A nanobody approaching this site on the cytochrome b5 heme-binding domain-containing protein of Ramazzottius varieornatus faced a mixed surface. Exposed leucines and aromatic rings lay beside a lysine and acidic loops, so covering the greasy groups also meant replacing some of the water around the charged ones.

Target sequence: MTSDGARMSKAEEQTFSWSEISQHTSANSLWVVVRDKTSPGSPLRVYDVTNFQKTHPGGHLILLKYAGTECSRAFAAVGHSKYAIKRMSQYRIGIAEADNVEPRK

Starting nanobody: EVQLVESGGGLVQAGGSLRLSCAASGFSVSNNFMTWYRQAPGKEREWVAAIGYAGETYYADSVKGRFTISRDNSKNTVYLQMNSLKPEDTAVYYCNVLVIGPYGTPEEYWGQGTQVTVSS

This is the structural model for those sequences.
Amino acid sequence: MTSDGARMSKAEEQTFSWSEISQHTSANSLWVVVRDKTSPGSPLRVYDVTNFQKTHPGGHLILLKYAGTECSRAFAAVGHSKYAIKRMSQYRIGIAEADNVEPRK
Amino acid sequence: EVQLVESGGGLVQAGGSLRLSCAASGFSVSNNFMTWYRQAPGKEREWVAAIGYAGETYYADSVKGRFTISRDNSKNTVYLQMNSLKPEDTAVYYCNVLVIGPYGTPEEYWGQGTQVTVSS
């Protein structure tokens, strides 16, 4: 049975447009996007880290700097702090629309 | 083309003041996250002060109360006012901007840096 008390995880696969994501750039609503190369299709995962940044002041600036952006390269440059990445997984809300590139025939 | 040109560095005695300028072209300073970094010889580059997308300001603990970041949109320039300078503030200071492209892709740009030397 699927009644283990968890919310249906379908909301975790919601797709967000970049016009919506780019509006979340403040301390009151702070989203970041990180590509997940460990999953099939390498999806762009969207994280609402508004409450995370309130409880983790040491990492505050990098989240504010990259708010509303695809920040995979920046997170890779800092060596993928395993604590930051692990803690962010709790704030995943969906995926970003892919680059608007049509396949060529 | 994005360009950042720092100026205003120099030699100053401890306790003195300097104002650094970062003249920007190819983007508007009012619409982008901008940061001053510094790097002393043999040390890692560290952030010092930033001005965010809504104009909010941030400071590293080591400079809080002594440094002030600001911007002048009419001159497309960001400033770092540095007061009560200490020998530990000796470094090359770099201006940095994050420019956001379509599909959320950030691109970082750096100036060439300006030397600040604080004598004891």

Nothing was assayed: all structures and effects on binding were predicted by a model. Numbering ran sequentially along each chain, without an antibody scheme.

At the start, binder F33, W47 and Y58 covered target L61, with F33 and Y58 also reaching L64. Target K65 was held by hydrogen bonds with binder Y37 and N96 and a salt bridge with E108, while CDR3 stretched across target Y66, T69 and E70 toward D99. Each variant was built on the best design so far, called the template, and all mutations were in the binder.

## Variant 1: T57I, Y58E, Y103R

With T57I, Y58E and Y103R, predicted engagement with the target faded. Position 57 made no lasting contact either way. E58 kept target L61 but lost L64, and a carboxylate was probably a poor neighbour for leucines. R103 stayed against target D99 and exchanged N100 for W18, without forming a salt bridge.

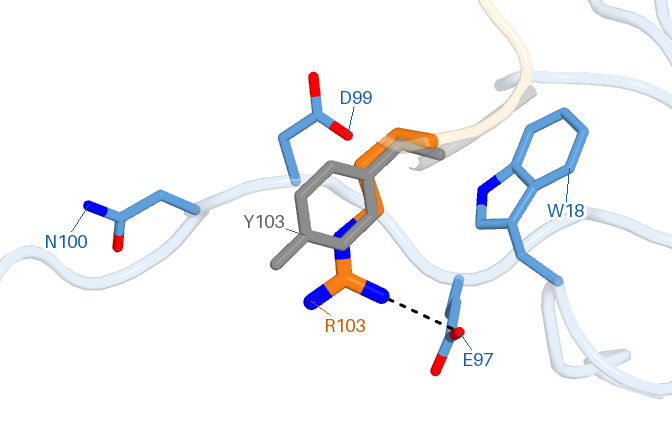
Y103R is shown near target W18, D99 and N100, with the old side chain gray, the new one orange and target residues blue. The close-ups each come from a single predicted structure, whose polar contacts are dashed; the description keeps to bonds found in a majority of the models.

## Variant 2: F33W, E107R, E108L

Introducing F33W, E107R and E108L gave the target a much looser predicted partner. The model could not place this variant reliably. F33 had covered target L61, L64 and K65, whereas E107 had no stable partner. Tryptophan may have crowded that patch, and L108 could not replace the salt bridge to K65.

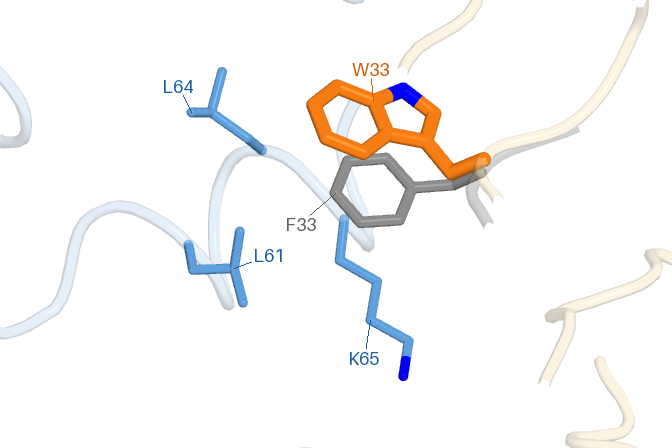
F33W is overlaid on the template's pose beside target L61, L64 and K65.

## Variant 3: Y58V, P106L

Relative to the template, Y58V with P106L was predicted to bind far worse. No trustworthy complex emerged. Valine may have been too short to reach target L61 and L64, while leucine removed a proline that had rested on target Y66, T69 and E70 and perhaps stiffened CDR3.

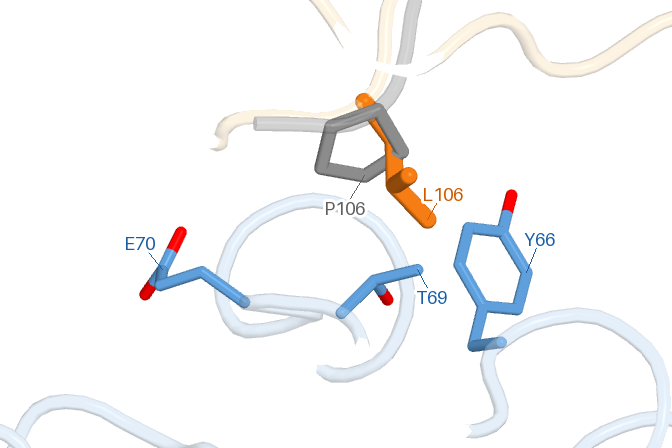
P106L is superimposed on the template's pose near target Y66, T69 and E70.

## Variant 4: A50Y, Y103S

The A50Y and Y103S variant's modelled engagement fell sharply, and its orientation was uncertain. A50 had only grazed target L61, but there may have been no room for a ring there. Serine also offered little of the surface that Y103 had laid against target D99 and N100.

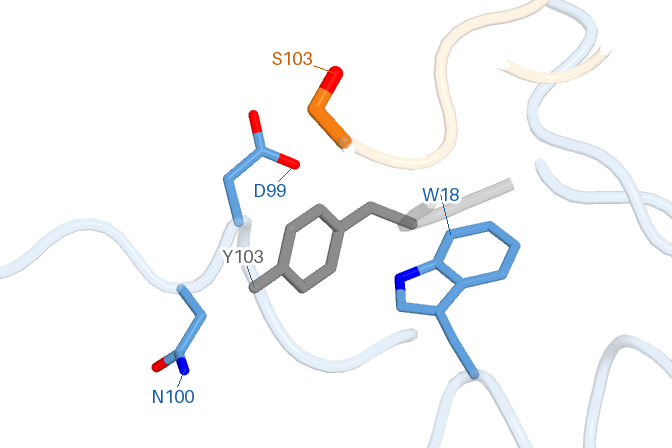
Y103S is placed in the template's pose beside target W18, D99 and N100.

## Variant 5: Y103F, T105R

Y103F and T105R made the nanobody a tighter predicted partner, and this variant became the template. F103 retained target D99 and traded N100 for W18 and A98, plausible neighbours for a nonpolar ring. T105 had made no steady contact, and R105 came near target R35. That meeting of like charges did not explain the gain.

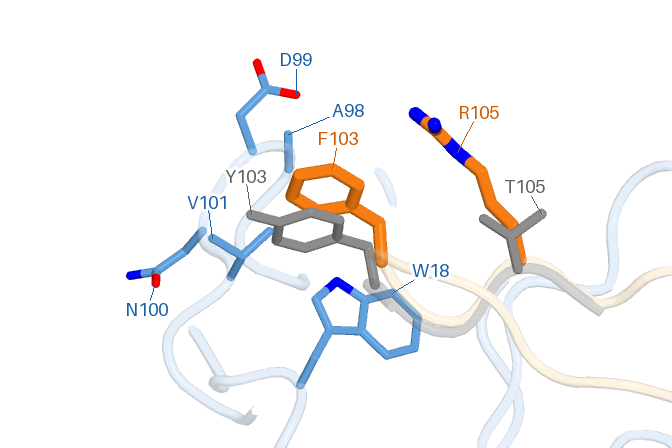
Y103F and T105R are shown with target W18, A98, D99 and N100.

## Variant 6: I100V, P106W

Compared with the new template, I100V with P106W was expected to bind far worse. I100 had touched target T69, and P106 had lain across Y66, T69 and E70. Changing both may have disturbed the loop's fit, but without a dependable structure neither could be singled out.

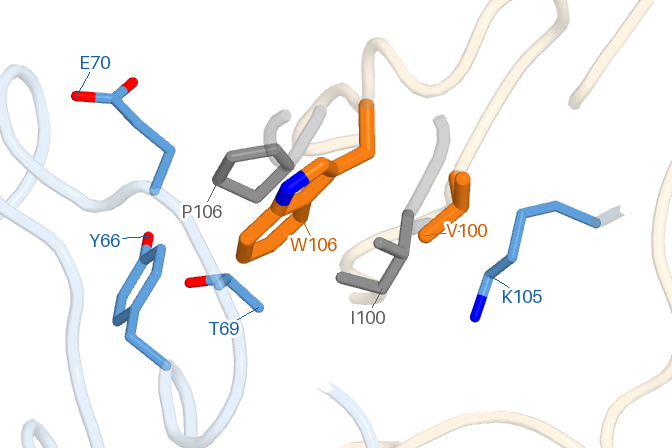
P106W and I100V are overlaid on the template's pose near target Y66, T69 and E70.

## Variant 7: A54G, F103Y

With A54G and F103Y, computed engagement remained about steady, and the template was kept. Position 54 had no regular partner before or after. Both rings at 103 met target W18, A98 and D99, suggesting that the hydroxyl mattered little and that T105R may have contributed to the earlier gain.

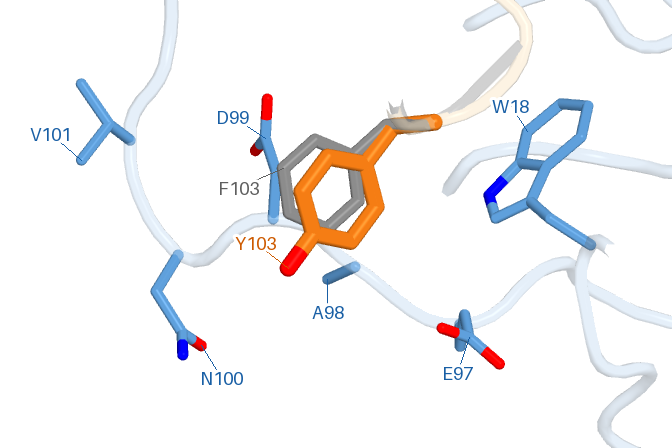
F103Y is shown against target W18, A98 and D99.

## Variant 8: I100V, F103Y

Introducing I100V and F103Y gave the target a tighter predicted partner, and both mutations were carried forward. V100 still touched target T69, while Y103 kept target W18 and D99 but left A98. Since F103Y had appeared in the neutral variant 7, the smaller side chain at 100 was the likelier cause, although the contacts did not show why.

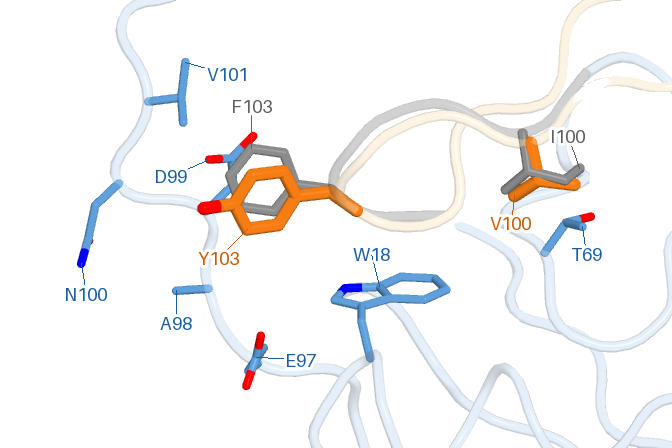
F103Y and I100V are shown with target W18, T69, A98 and D99.

## Variant 9: Y53P, P106W

Relative to that template, Y53P with P106W was predicted to bind far worse. The model settled on no convincing arrangement. Y53 had leaned on target T25 and hydrogen-bonded to the K65 backbone, a bond that proline's side chain could not make. Losing this CDR2 support while enlarging position 106 may have been too much together.

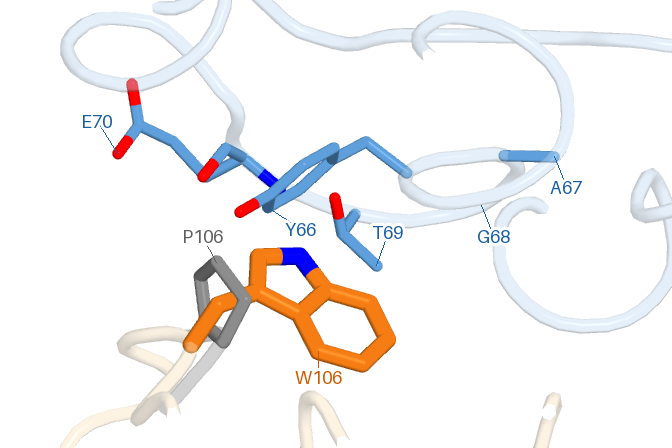
P106W is superimposed on the template's pose beside target Y66, T69 and E70.

## Variant 10: L98V, Y103L

The L98V and Y103L variant's predicted engagement weakened. V98 preserved contact with target K65 and Y66, but L103 lost target W18 and kept only D99, suggesting that a ring spanned this patch better. Elsewhere, binder Y53 moved its hydrogen bond from the backbone of target K65 to that of L64 and touched S26, while binder V100 reached target S22. These additions evidently did not compensate.

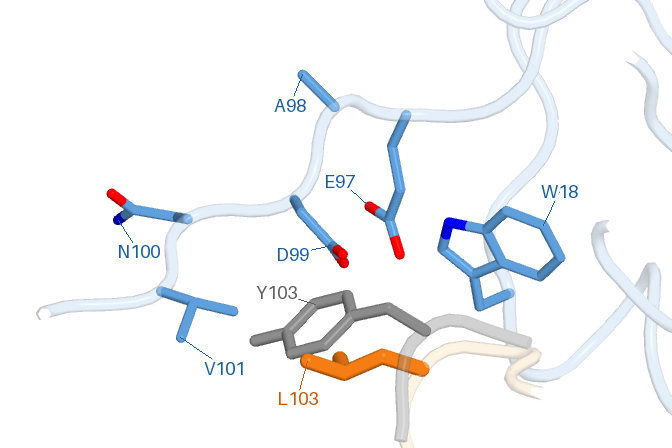
Y103L is shown near target W18, A98 and D99.

## Variant 11: Y58F, Y103K

Y58F and Y103K made the nanobody a looser partner in the model. F58 covered target L61 and L64 just as tyrosine had. K103 lost target W18 and lay against D99 without a salt bridge. The missing ring at 103 was therefore the more plausible cause, with a nearby opposite charge apparently no substitute.

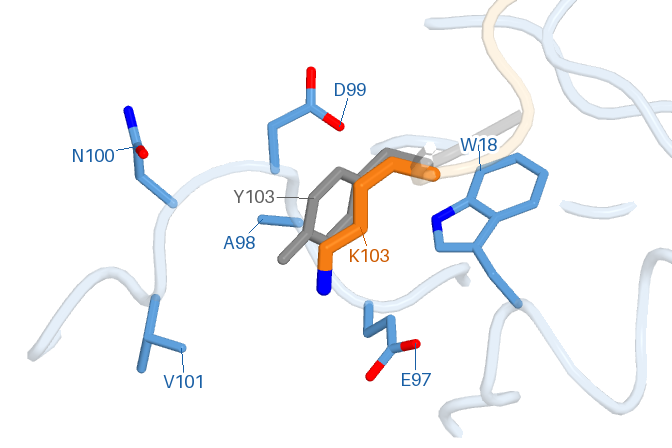
Y103K is shown beside target W18, E97 and D99.

## Variant 12: G52N, Y53P, P106W

Against the template, the combination of G52N, Y53P and P106W was predicted to bind better, and it became the new template. W106 kept contact with target Y66 and T69, extended onto R73 and A74, hydrogen-bonded to the E70 backbone, and used its own backbone to bond with R73.

In CDR2, P53 gave up the tyrosine's contacts, but N52 hydrogen-bonded to the backbone of target T25, where glycine had made no stable contact. Binder E56 gained target S26 and a bond to the A27 backbone, while binder Y58 left target L61. Only G52N separated this design from variant 9, so asparagine accounted for the rescue in this background, probably by anchoring CDR2 again.

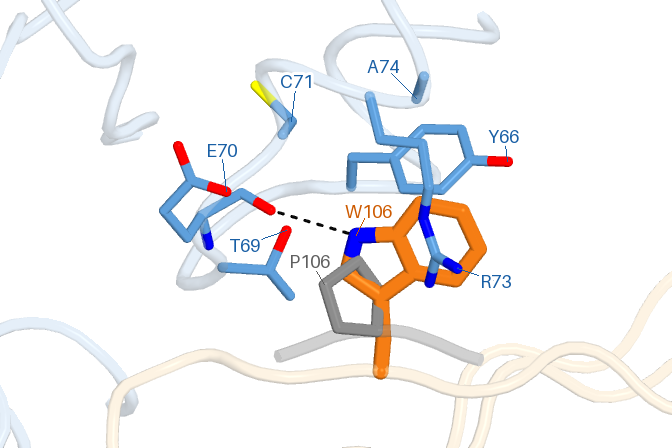
P106W is shown with target Y66, T69, E70, R73 and A74.

## Variant 13: L98F, E108L

With L98F and E108L, expected engagement dropped steeply, leaving no reliable placement. Phenylalanine may have been too bulky where L98 had fitted against target K65 and Y66. As in variant 2, E108L also deprived that lysine of its countercharge.

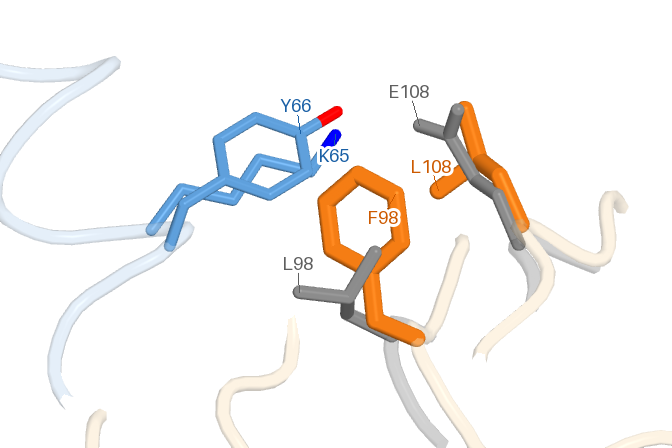
L98F and E108L are overlaid on the template's pose beside target K65 and Y66.

## Variant 14: N52S, W106P

Introducing N52S and W106P gave the target a looser predicted partner. Serine, perhaps too short, lost the bond to the backbone of target T25. Proline retained target Y66 and T69 but surrendered E70, R73 and A74. Either loss could have contributed.

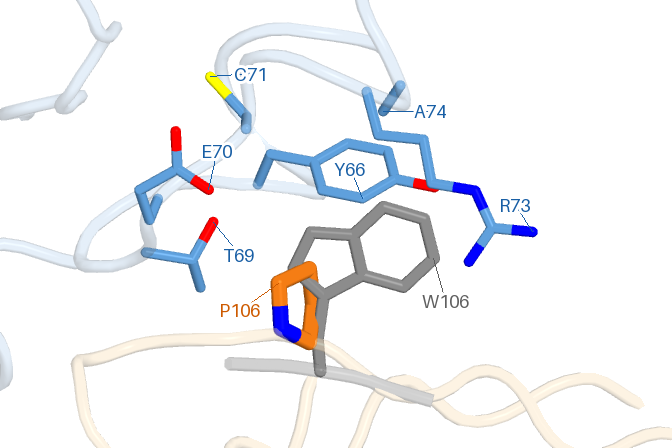
W106P is shown near target Y66, T69, R73 and A74.

## Variant 15: N52D, N96P, Y103K

Relative to the template, N52D, N96P and Y103K together were predicted to bind far worse. With no credible complex, the reasons could only be inferred. Aspartate lacked the amide donor that had probably served target T25, proline removed a hydrogen bond to target K65, and lysine replaced the ring lying on target W18, A98 and D99.

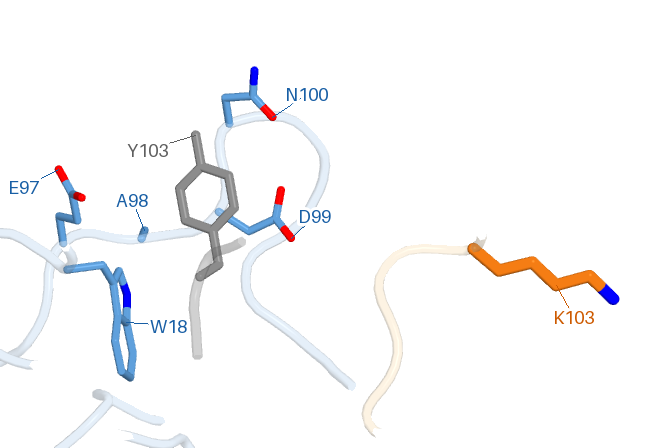
Y103K is placed in the template's pose near target W18, A98 and D99.

## Variant 16: E56N, Y103T, E108A

The E56N, Y103T and E108A variant's computed engagement faded greatly, and its position on the target was unresolved. The mutations shortened the side chain meeting target S26 and A27, removed the ring beside target W18, and abolished the salt bridge to target K65. Their separate costs remained unknown.

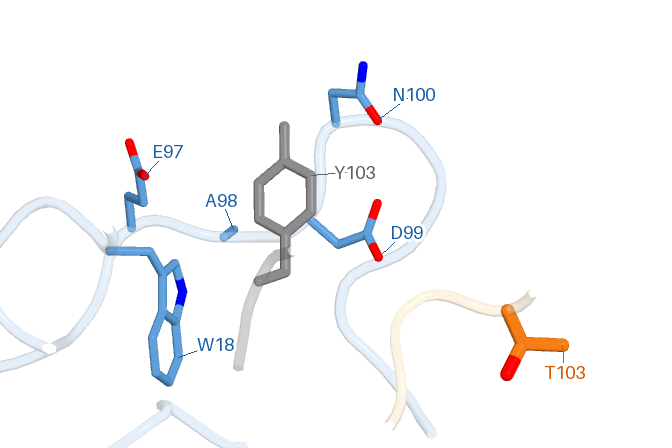
Y103T is superimposed on the template's pose beside target W18, A98 and D99.

## The resulting design

Variant 12 was the best overall, carrying G52N, Y53P, I100V, T105R and P106W. It was predicted to bind far better than the start, with moderate confidence in the modelled interface. In that final model, binder R105 formed a salt bridge with target D99.

Final nanobody: EVQLVESGGGLVQAGGSLRLSCAASGFSVSNNFMTWYRQAPGKEREWVAAINPAGETYYADSVKGRFTISRDNSKNTVYLQMNSLKPEDTAVYYCNVLVVGPYGRWEEYWGQGTQVTVSS

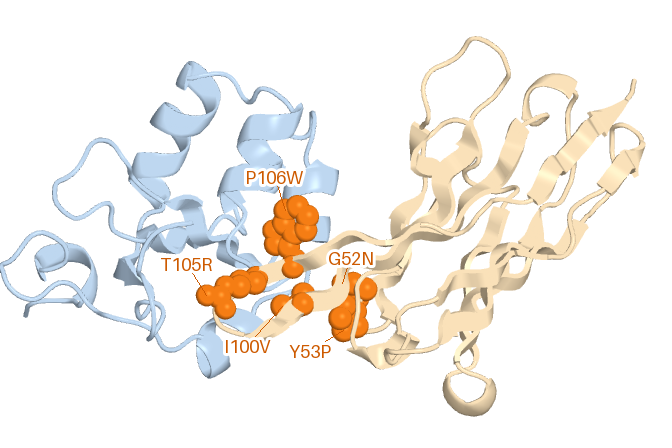
The whole final complex is shown with the target pale blue, the binder pale orange and the side chains that differ from the start as orange spheres.

## What the target asked of a binder

The predictions favored enclosing target K65, with hydrophobic binder F33 and L98 alongside it, Y37 and N96 as hydrogen-bond partners, and an acid at 108. Aromatic binder F33, W47 and Y58 covered the neighbouring leucines. In CDR3, they favored valine at 100, tyrosine or phenylalanine at 103 against target W18, and probably arginine at 105, while G104 kept a backbone bond with target E70. Tryptophan at 106 offered broad contact, but succeeded only alongside N52 and P53, with the asparagine gripping the target's backbone.

The predictions disfavored variants that removed the acid at 108, put a nonaromatic residue at 58 or 103, or added bulk at 33, 50 or 98. Those mutations always came with others, so each warning remained an inference, best supported for the repeatedly tested ring at 103 and negative charge at 108.